# Reading side-chain edits in a nanobody against signal peptidase I

The target is signal peptidase I from Enterococcus.

Target sequence: MKQNNLNQQTADLGKEQAVDSKFASTPESKKKKVKKRLILILAFLGLATLGFFHTRYIIHPVSGSSMEPTIHDGAQVVIEKTQKVQRYSVVAFSVSKEPGMFVKRIVGIPGDSILVQKQTLILDLGGKGTFQSTLRLELSESIAAELAGKTRIPPNCYFMLGDNTDVSQDSRRFGYVKKTQIEGVLKSIFP

Starting nanobody, numbered sequentially along the chain: QVQLQESGGGLVQPGGSLRLSCAASGSFIKSDVVGWYRQAPGKQREPVAISFPRGFTAYAEPVKGRFTISRDNAQNKVYLQMNSLKPEDTAVYYCWLESALENTLSWGQGTQVTVSS

Backbone model:
């Protein structure tokens, strides 16, 4: 009966199509599947790596010459996110009412002995109140008035100075930077 | 790791001169705050001279006009020229630097300076 042979051929074709689907797993189809998985794995690793660096580091352009010769105008800096700082650390921080991020050097730390004479800050480099070794810095009128009569840098306060002191806007103009304002320390400089 | 090696200490008569040298490795001093501290017997370590990257310097009052800090960024060296030496300058002199990129303070081993008749 031709119809039973056709049904048997259709069943055989169905099996062959099922077998062909089973056997149609060609090397090219498997290659494409493996390639897609490899691309997804590489994309995940790339995103994970990017996320890791974003949690630990800031990359920030530097505009101006306030930190020359340490950091040139137009350089990119890598900042390690930490508040573990010490005297003379180069740090990134924010200043209230000022947009953007500043990069300066710490020259005064909590507990340092100070004296203000007119507009001159006298920072005791020995830190013992003897003033045998001093850093002398000219303050703005407003900061000199604010610091007048003070004898020590307060807890959690830092005095910032740009390496290029002639052009730098730093604690001489905006006063102390609090530890909570410090975003991190300099790690790398690109060109 | 930043390493510092001092040289040039010794025994000198009052009024004499010495030049201390400090060779740095593991940091480019061009970007670093560098300087000299000293420690006399029974006293705390005290600053003597500091050099900032832009050539800004500070000196302890007892040494102003007699001591000169300098740096050679190309050779990665720091110097202290000590003139008109006095007995009260007798101390161990330590080179130090604050590495901007390592964010670390490093000290040398020290060199003895003795000013005696």
């Amino acid at each position: 009966m031709k119809q039973n042979n056709l049904n048997q051929q259709t069943a055989d074709l169905g099996k062959e199509q099922a077998v062909d689907s089973k056997f149609a797993s060609t090397p090219e189809s498997k290659k494409k599947k493996v390639k897609k998985r490899l691309i997804l794995i590489l994309a995940f690793l790339g995103l994970a790596t990017l996320g890791f660096f974003h949690t630990r580091y800031i990359i920030h352009p530097v505009s101006g010459s306030s930190m020359e010769p340490t950091i040139h105008d137009g350089a990119q800096v890598v900042i390690e996110k930490t508040q573990k700082v010490q005297r003379y650390s180069v740090v990134a921080f924010s200043v209230s009412k000022e947009p953007g991020m500043f990069v300066k050097r710490i020259v005064g730390i909590p507990g340092d002995s100070i004296l203000v004479q007119k507009q001159t800050l006298i920072l005791d480099l020995g830190g013992k109140g003897t003033f045998q070794s001093t850093l002398r810095l000219e303050l703005s009128e407003s900061i000199a008035a604010e610091l007048a009569g003070k004898t020590r840098i307060p807890p959690n306060c830092y005095f910032m100075l740009g390496d290029n002191t002639d052009v730098s806007q730093d604690s001489r103009r905006f006063g102390y930077v609090k530890k909570t304002q410090i975003e991190g320390v300099l790690k790398s400089i690109f060109p | 790791q930043v390493q510092l090696q001092e040289s040039g200490g010794g025994l000198v008569q009052p009024g004499g001169s010495l030049r201390l040298s400090c060779a740095a490795s593991g940091s480019f001093i061009k970007s670093d705050v560098v300087g000299w501290y000293r420690q006399a017997p029974g006293k705390q370590r005290e600053p003597v001279a500091i050099s900032f990257p832009r050539g800004f310097t500070a000196y302890a009052e007892p040494v102003k006009g007699r001591f000169t800090i300098s740096r050679d960024n190309a050779q990665n060296k720091v110097y202290l020229q000590m003139n008109s030496l006095k007995p009260e300058d007798t101390a161990v002199y330590y080179c130090w630097l604050e590495s901007a990129l390592e964010n670390t303070l490093s000290w040398g081993q020290g060199t003895q300076v003795t000013v005696s008749s």

All structures and outcomes here are computational predictions, and none has been tested by experiment.

## Trial 1: P53E

Our model suggests that P53E greatly hinders recognition of the target relative to the parent, the best design so far, which here is the starting nanobody.

The binder's Pro53, in CDR2, rests against target Pro69 and Asp163. With glutamate there, the model cannot place the binder reliably, so there are no new contacts to read. Chemistry offers two possible reasons: the edit brings a negative charge close to Asp163, and it removes a ring that restrains the loop's backbone. Pro53 stays.

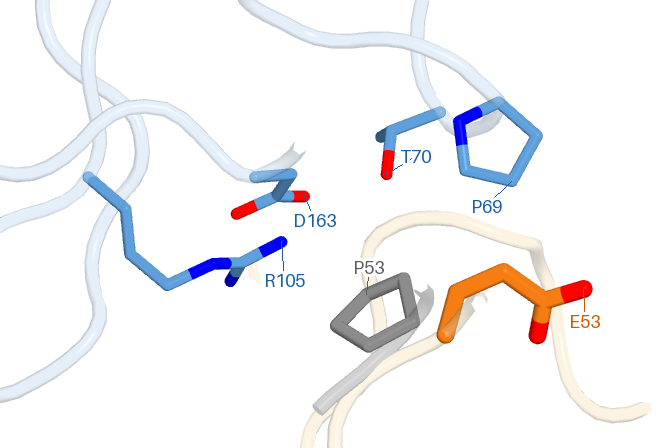
P53E near target Pro69, Thr70, Arg105 and Asp163, with the old side chain in gray, the new one in orange and target residues in blue. The close-ups each come from a single predicted structure, whose polar contacts are dashed; a bond that most other predictions lack is treated as absent in the text.

## Trial 2: L105I

Predicted binding by the L105I variant trails that of the parent.

The binder's Leu105, in CDR3, only grazes target Gln86, whereas isoleucine sits firmly against it. Elsewhere, binder Gln44 gains a hydrogen bond to target Lys128, and binder Glu98 forms a salt bridge with target Arg105. However, Glu98 gives up both its hydrogen bond and its packing with Gln86. That loss may outweigh the gains, a reminder to look beyond the edited residue. The edit is dropped.

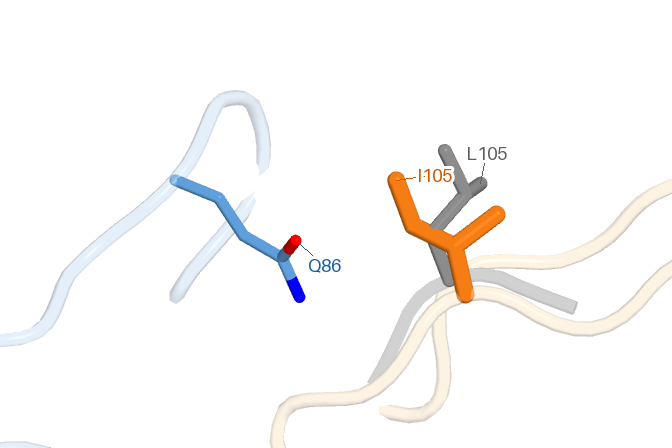
L105I beside target Gln86.

## Trial 3: F52L

What F52L does, basically, is reduce predicted binding.

In CDR2, the binder's Phe52 lies against target Tyr88, Arg105 and Val107. Leucine makes only glancing contact, with Val107 and Leu161. Both side chains are hydrophobic, so the difference is probably one of size and shape: a flat ring covers this patch better than a shorter, branched chain. Phenylalanine is retained.

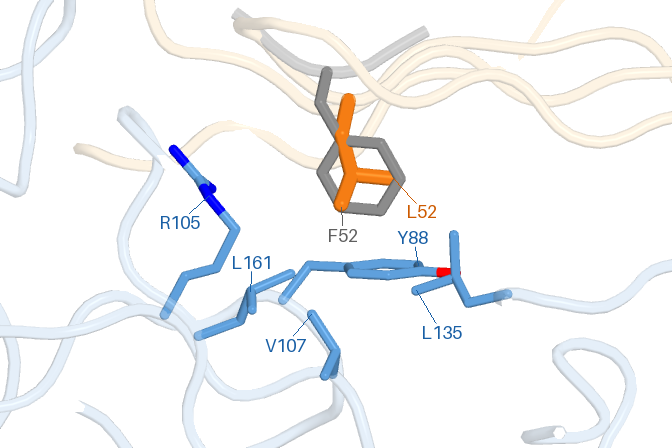
F52L among target Tyr88, Arg105, Val107, Leu135 and Leu161.

## Trial 4: L101E

For the binder carrying L101E, the predicted association with the target is strongly disfavored relative to the parent.

Leu101, in the binder's CDR3, nestles against Leu186, Ser188 and Ile189 on a strand of the target. The glutamate variant yields no trustworthy complex. A likely reason is that a carboxylate pays heavily for shedding water, and these largely nonpolar neighbors offer little in return. The parent is unchanged.

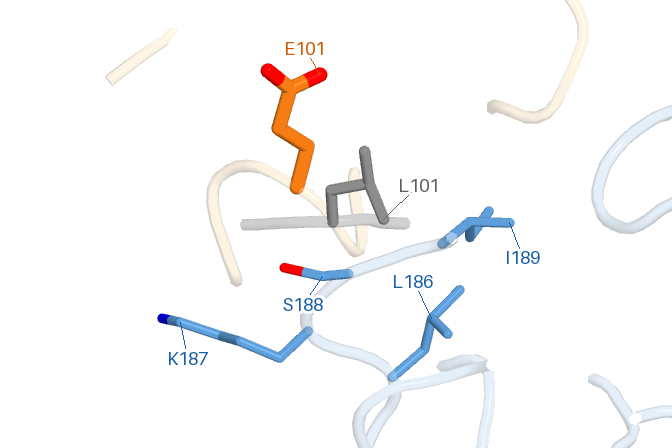
L101E, overlaid on the parent's pose, with target Leu186, Lys187, Ser188 and Ile189.

## Trial 5: L101Q

The model suggests that L101Q severely impairs recognition of the target.

Glutamine resembles glutamate in shape but is neutral, so it helps separate charge from polarity. Again the binder finds no dependable placement once leucine's contact with target Leu186, Ser188 and Ile189 is disturbed. Charge alone therefore cannot account for both results. The simplest inference is that this spot needs a hydrophobic side chain, and Leu101 remains.

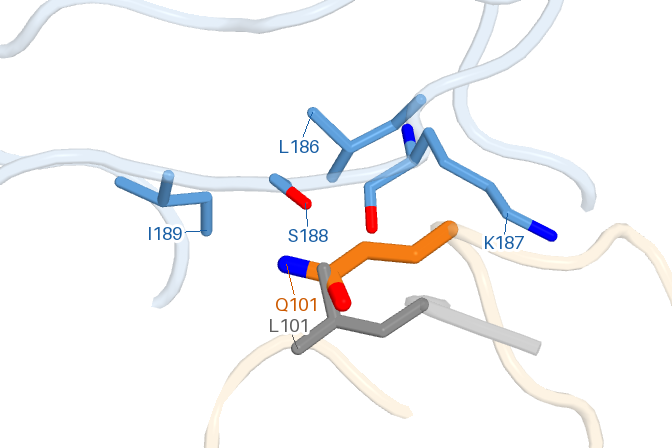
L101Q, superimposed on the parent's pose, beside target Leu186, Lys187, Ser188 and Ile189.

## Trial 6: N103Y

Computed binding by the N103Y variant falls far behind that of the parent.

The binder's Asn103, also in CDR3, hydrogen bonds to target Ser89 and touches Val185, while its backbone hydrogen bonds to Gln86. With tyrosine, the arrangement of the complex becomes uncertain. Asparagine's small amide can donate and accept hydrogen bonds close to the main chain. Tyrosine holds its hydroxyl much farther out, on a bulky ring that may crowd the site. The edit is not kept.

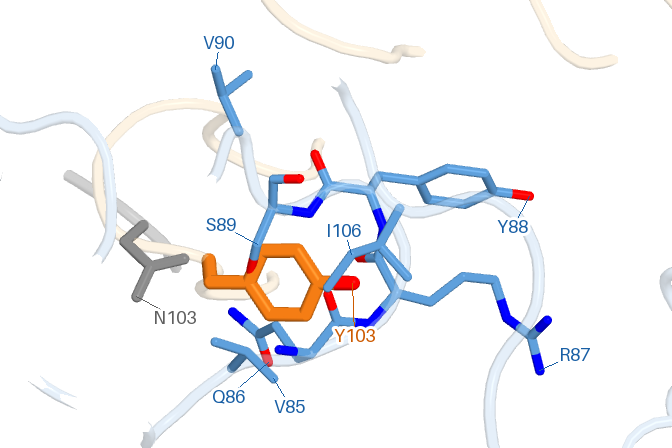
N103Y, laid onto the parent's pose, near target Gln86, Arg87, Tyr88, Ser89 and Val90.

## Trial 7: R54N

In essence, R54N sharply reduces predicted binding.

Arg54, in the binder's CDR2, lies against target Asn164 and hydrogen bonds to it. The asparagine variant has no convincing bound arrangement. A shorter side chain might not reach Asn164, but without a reliable structure we cannot tell whether that loss matters or whether asparagine itself fits poorly here. The parent stands.

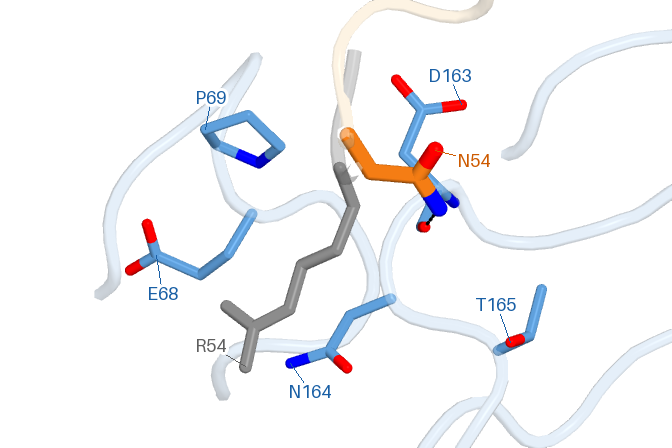
R54N near target Glu68, Pro69, Asp163, Asn164 and Thr165.

## Trial 8: F56R

With F56R, association with the target is predicted to be much less favorable than for the parent.

The binder's Phe56, in CDR2, leans on target Leu135. With arginine in its place, the model does not settle on a credible complex. An aromatic ring against a leucine is a classic hydrophobic pairing, and a flexible, positively charged side chain is probably a poor substitute. Phe56 is retained.

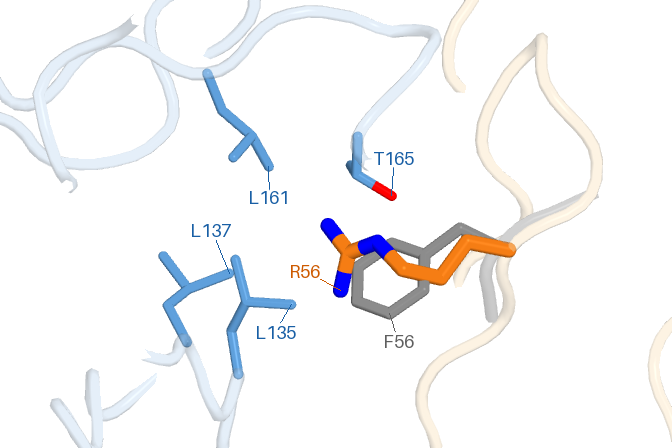
F56R, overlaid on the parent's pose, with target Leu135, Leu137, Leu161 and Thr165.

## Trial 9: S31T

Our model suggests that S31T greatly weakens recognition of the target.

In CDR1, the binder's Ser31 touches target Thr70, and its backbone hydrogen bonds to target Arg105. Threonine keeps the hydroxyl and adds just a methyl group, yet the binder can no longer be positioned with confidence. Where a backbone approaches the target this closely, there may be no room for a branch on the first side-chain carbon. The edit is discarded.

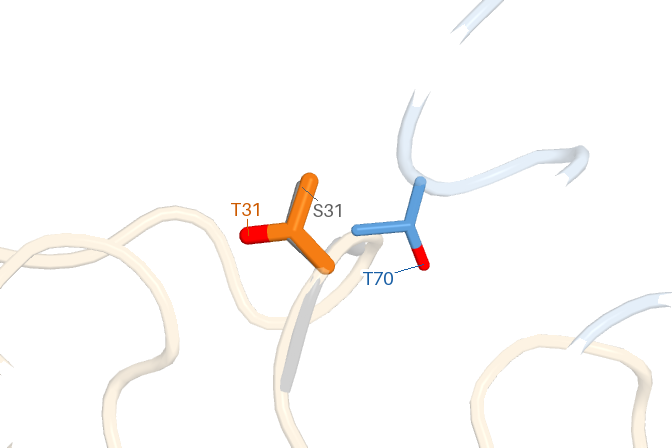
S31T next to target Thr70.

## Trial 10: F52W

The F52W variant is expected to bind far less well than the parent.

Tryptophan preserves the aromatic character with which binder Phe52 meets target Tyr88, Arg105 and Val107, but no reliable complex emerges. Its double ring may be too large for the space. Taken with trial 3, this suggests a narrow size preference, with leucine underfilling the site and tryptophan overfilling it. Phe52 stays.

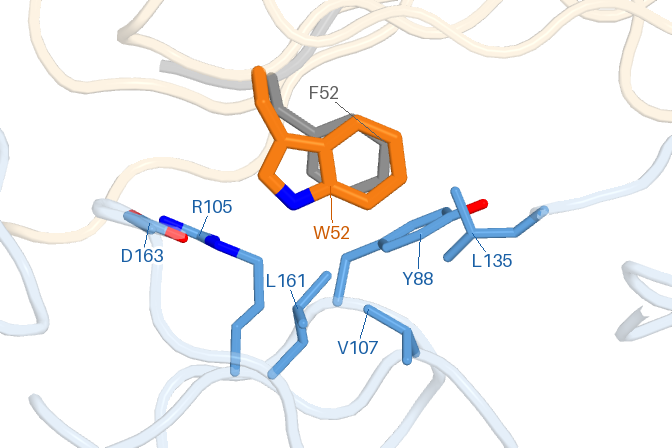
F52W among target Tyr88, Arg105, Val107, Leu135, Leu161 and Asp163.

## Trial 11: S31G

What S31G does, according to the model, is boost binding by a large margin.

Glycine gives up the contact that binder Ser31 makes with target Thr70, but keeps the backbone hydrogen bond to target Arg105. The contacts at this position do not by themselves explain the gain. Since threonine fares much worse than serine and glycine much better, a reasonable inference is that CDR1 seats best with no side chain here. Glycine's greater backbone freedom may also help. S31G is carried forward, and this variant becomes the parent.

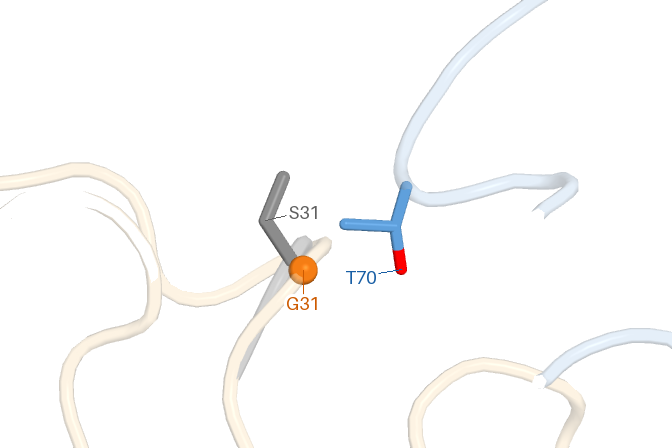
S31G next to target Thr70.

## Trial 12: F52L

For the binder carrying F52L on top of Gly31, the modelled association is disfavored relative to the new parent.

In this parent, binder Phe52 contacts target Tyr88, Val107 and Leu135. Leucine merely brushes Tyr88, Val107 and Leu161. Binder Phe56 picks up target Leu137, while binder Asn103 loses a hydrogen bond that it makes in this parent to the backbone of target Lys84. The same edit now fares worse in two backgrounds, which strengthens the idea that the site needs the phenyl ring. It is dropped again.

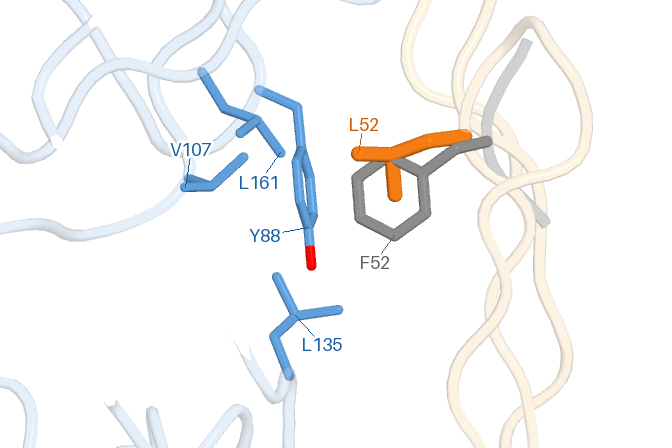
F52L with target Tyr88, Val107, Leu135 and Leu161.

## Trial 13: E98D

The model indicates that E98D strongly hinders recognition of the target.

Glu98, in the binder's CDR3, lies against target Gln86 and Tyr88 and hydrogen bonds to Gln86. Aspartate has the same charge but is one methylene shorter, and it keeps only the Tyr88 contact. Other binder residues shift too: Ile50 trades target Tyr88 for Leu125, Arg54 leaves target Pro69, and Asn103 loses its bond to the target's Lys84 backbone.

Keeping the charge is evidently not enough. As in trial 2, a poorer prediction accompanies the loss of contact between position 98 and Gln86, which suggests that reach matters. Glu98 remains.

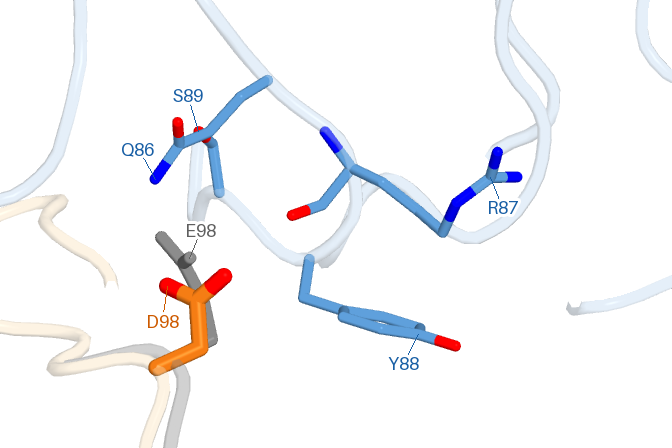
E98D beside target Gln86, Arg87, Tyr88 and Ser89.

## Trial 14: I50M

Modelled binding by the I50M variant lags behind that of the parent.

The binder's Ile50, in CDR2, sits against target Tyr88. Methionine keeps that contact and extends to Leu125, while binder Phe28 gains contact with target Thr70. These additions do not explain the decline. Possibly the flexible methionine costs more to hold in place than the stiffer, branched isoleucine. The edit is not carried forward.

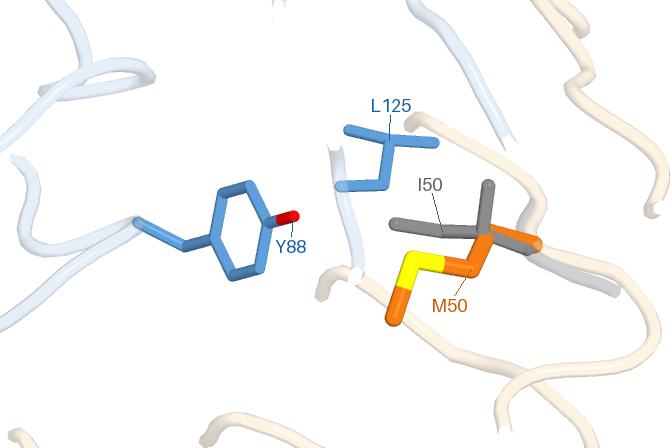
I50M with target Tyr88 and Leu125.

## Trial 15: R54G

Put simply, R54G improves predicted binding.

In the parent, binder Arg54 touches target Pro69, Asp163 and Asn164 and hydrogen bonds to Asn164. Glycine loses that bond and only skims Glu68, Pro69 and Asp163. Elsewhere, binder Phe28 gains target Ile189 and binder Phe56 gains target Leu137, although Asn103 loses its bond to the target's Lys84 backbone.

The Asn164 hydrogen bond is thus dispensable here, and its loss is an unlikely sole explanation for trial 7, though that trial had a different parent. Glycine may let CDR2 settle in a way that neither arginine nor asparagine allows, favoring hydrophobic contacts elsewhere. R54G joins S31G in the new parent.

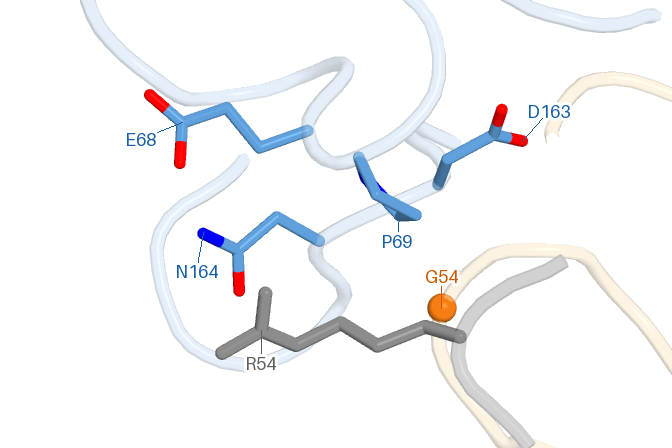
R54G near target Glu68, Pro69, Asp163 and Asn164.

## Trial 16: E98F

For the binder carrying E98F, the predicted association with the target is about on par with the parent.

Phenylalanine cannot make binder Glu98's hydrogen bond to target Gln86, but it still lies against Gln86 and Tyr88 and adds Ser89. Binder Asn103 also regains its bond to the target's Lys84 backbone. These gains may offset the lost polar contact. Together with E98D, the result suggests that position 98 needs to span Gln86 and Tyr88 more than it needs a negative charge. With no clear advantage, the edit is not kept.

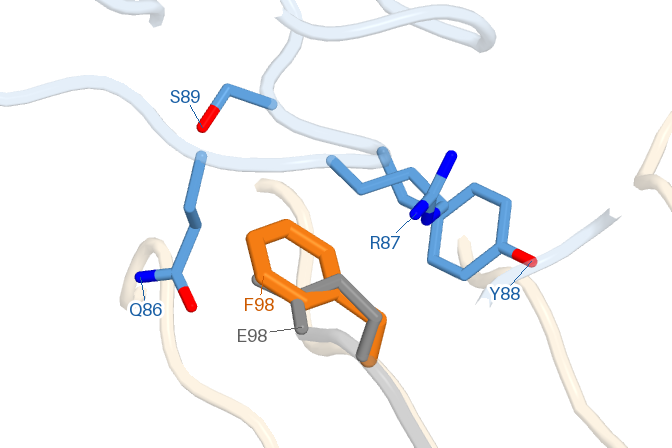
E98F beside target Gln86, Arg87, Tyr88 and Ser89.

## The resulting design

The best design overall carries S31G+R54G. It is predicted to bind far better than the starting nanobody, and its interface is modelled with confidence.

Final sequence: QVQLQESGGGLVQPGGSLRLSCAASGSFIKGDVVGWYRQAPGKQREPVAISFPGGFTAYAEPVKGRFTISRDNAQNKVYLQMNSLKPEDTAVYYCWLESALENTLSWGQGTQVTVSS

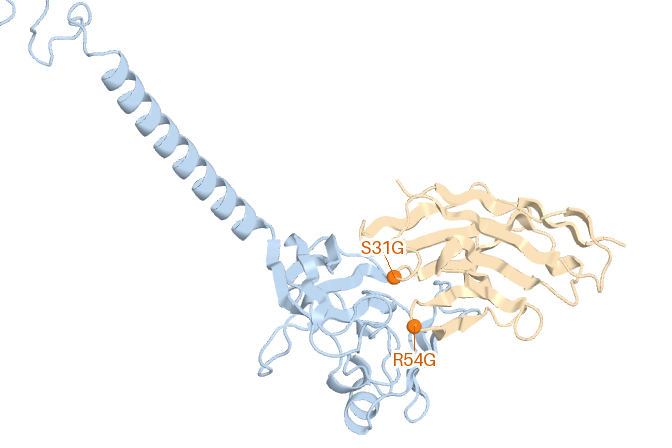
The whole final complex, with the target in pale blue, the binder in pale orange and the positions changed by S31G+R54G as orange spheres.

## What this target wants from a binder

The predictions favor hydrophobic side chains of well-matched size against the target's strands. Target Tyr88 is a hub, met by binder Val33, Ile50, Phe52, Trp96 and Glu98. Phenylalanine is preferred at binder position 52, where it also meets target Val107 and Leu135, and at 56, against Leu135 and Leu137. Binder Leu101 suits target Leu186, Ser188 and Ile189, and isoleucine does better than methionine at 50.

Around target Gln86, the predictions favor a compact asparagine at binder position 103, hydrogen bonded to Gln86 and Ser89, with leucine retained at 105. Position 98 appears to need enough reach to touch Gln86, which glutamate and phenylalanine both supply.

Near the target's loops, they favor glycine at binder positions 31 and 54, with proline kept at 53. Gly31 preserves the backbone hydrogen bond to target Arg105 without needing a side chain.

The changes to avoid, on these predictions, are polar or charged replacements at binder positions 53, 56 and 101, extra bulk at 31, 52 and 103, smaller side chains at 52 and 98, and asparagine at 54. Throughout, the model appears to reward fit more than added contacts.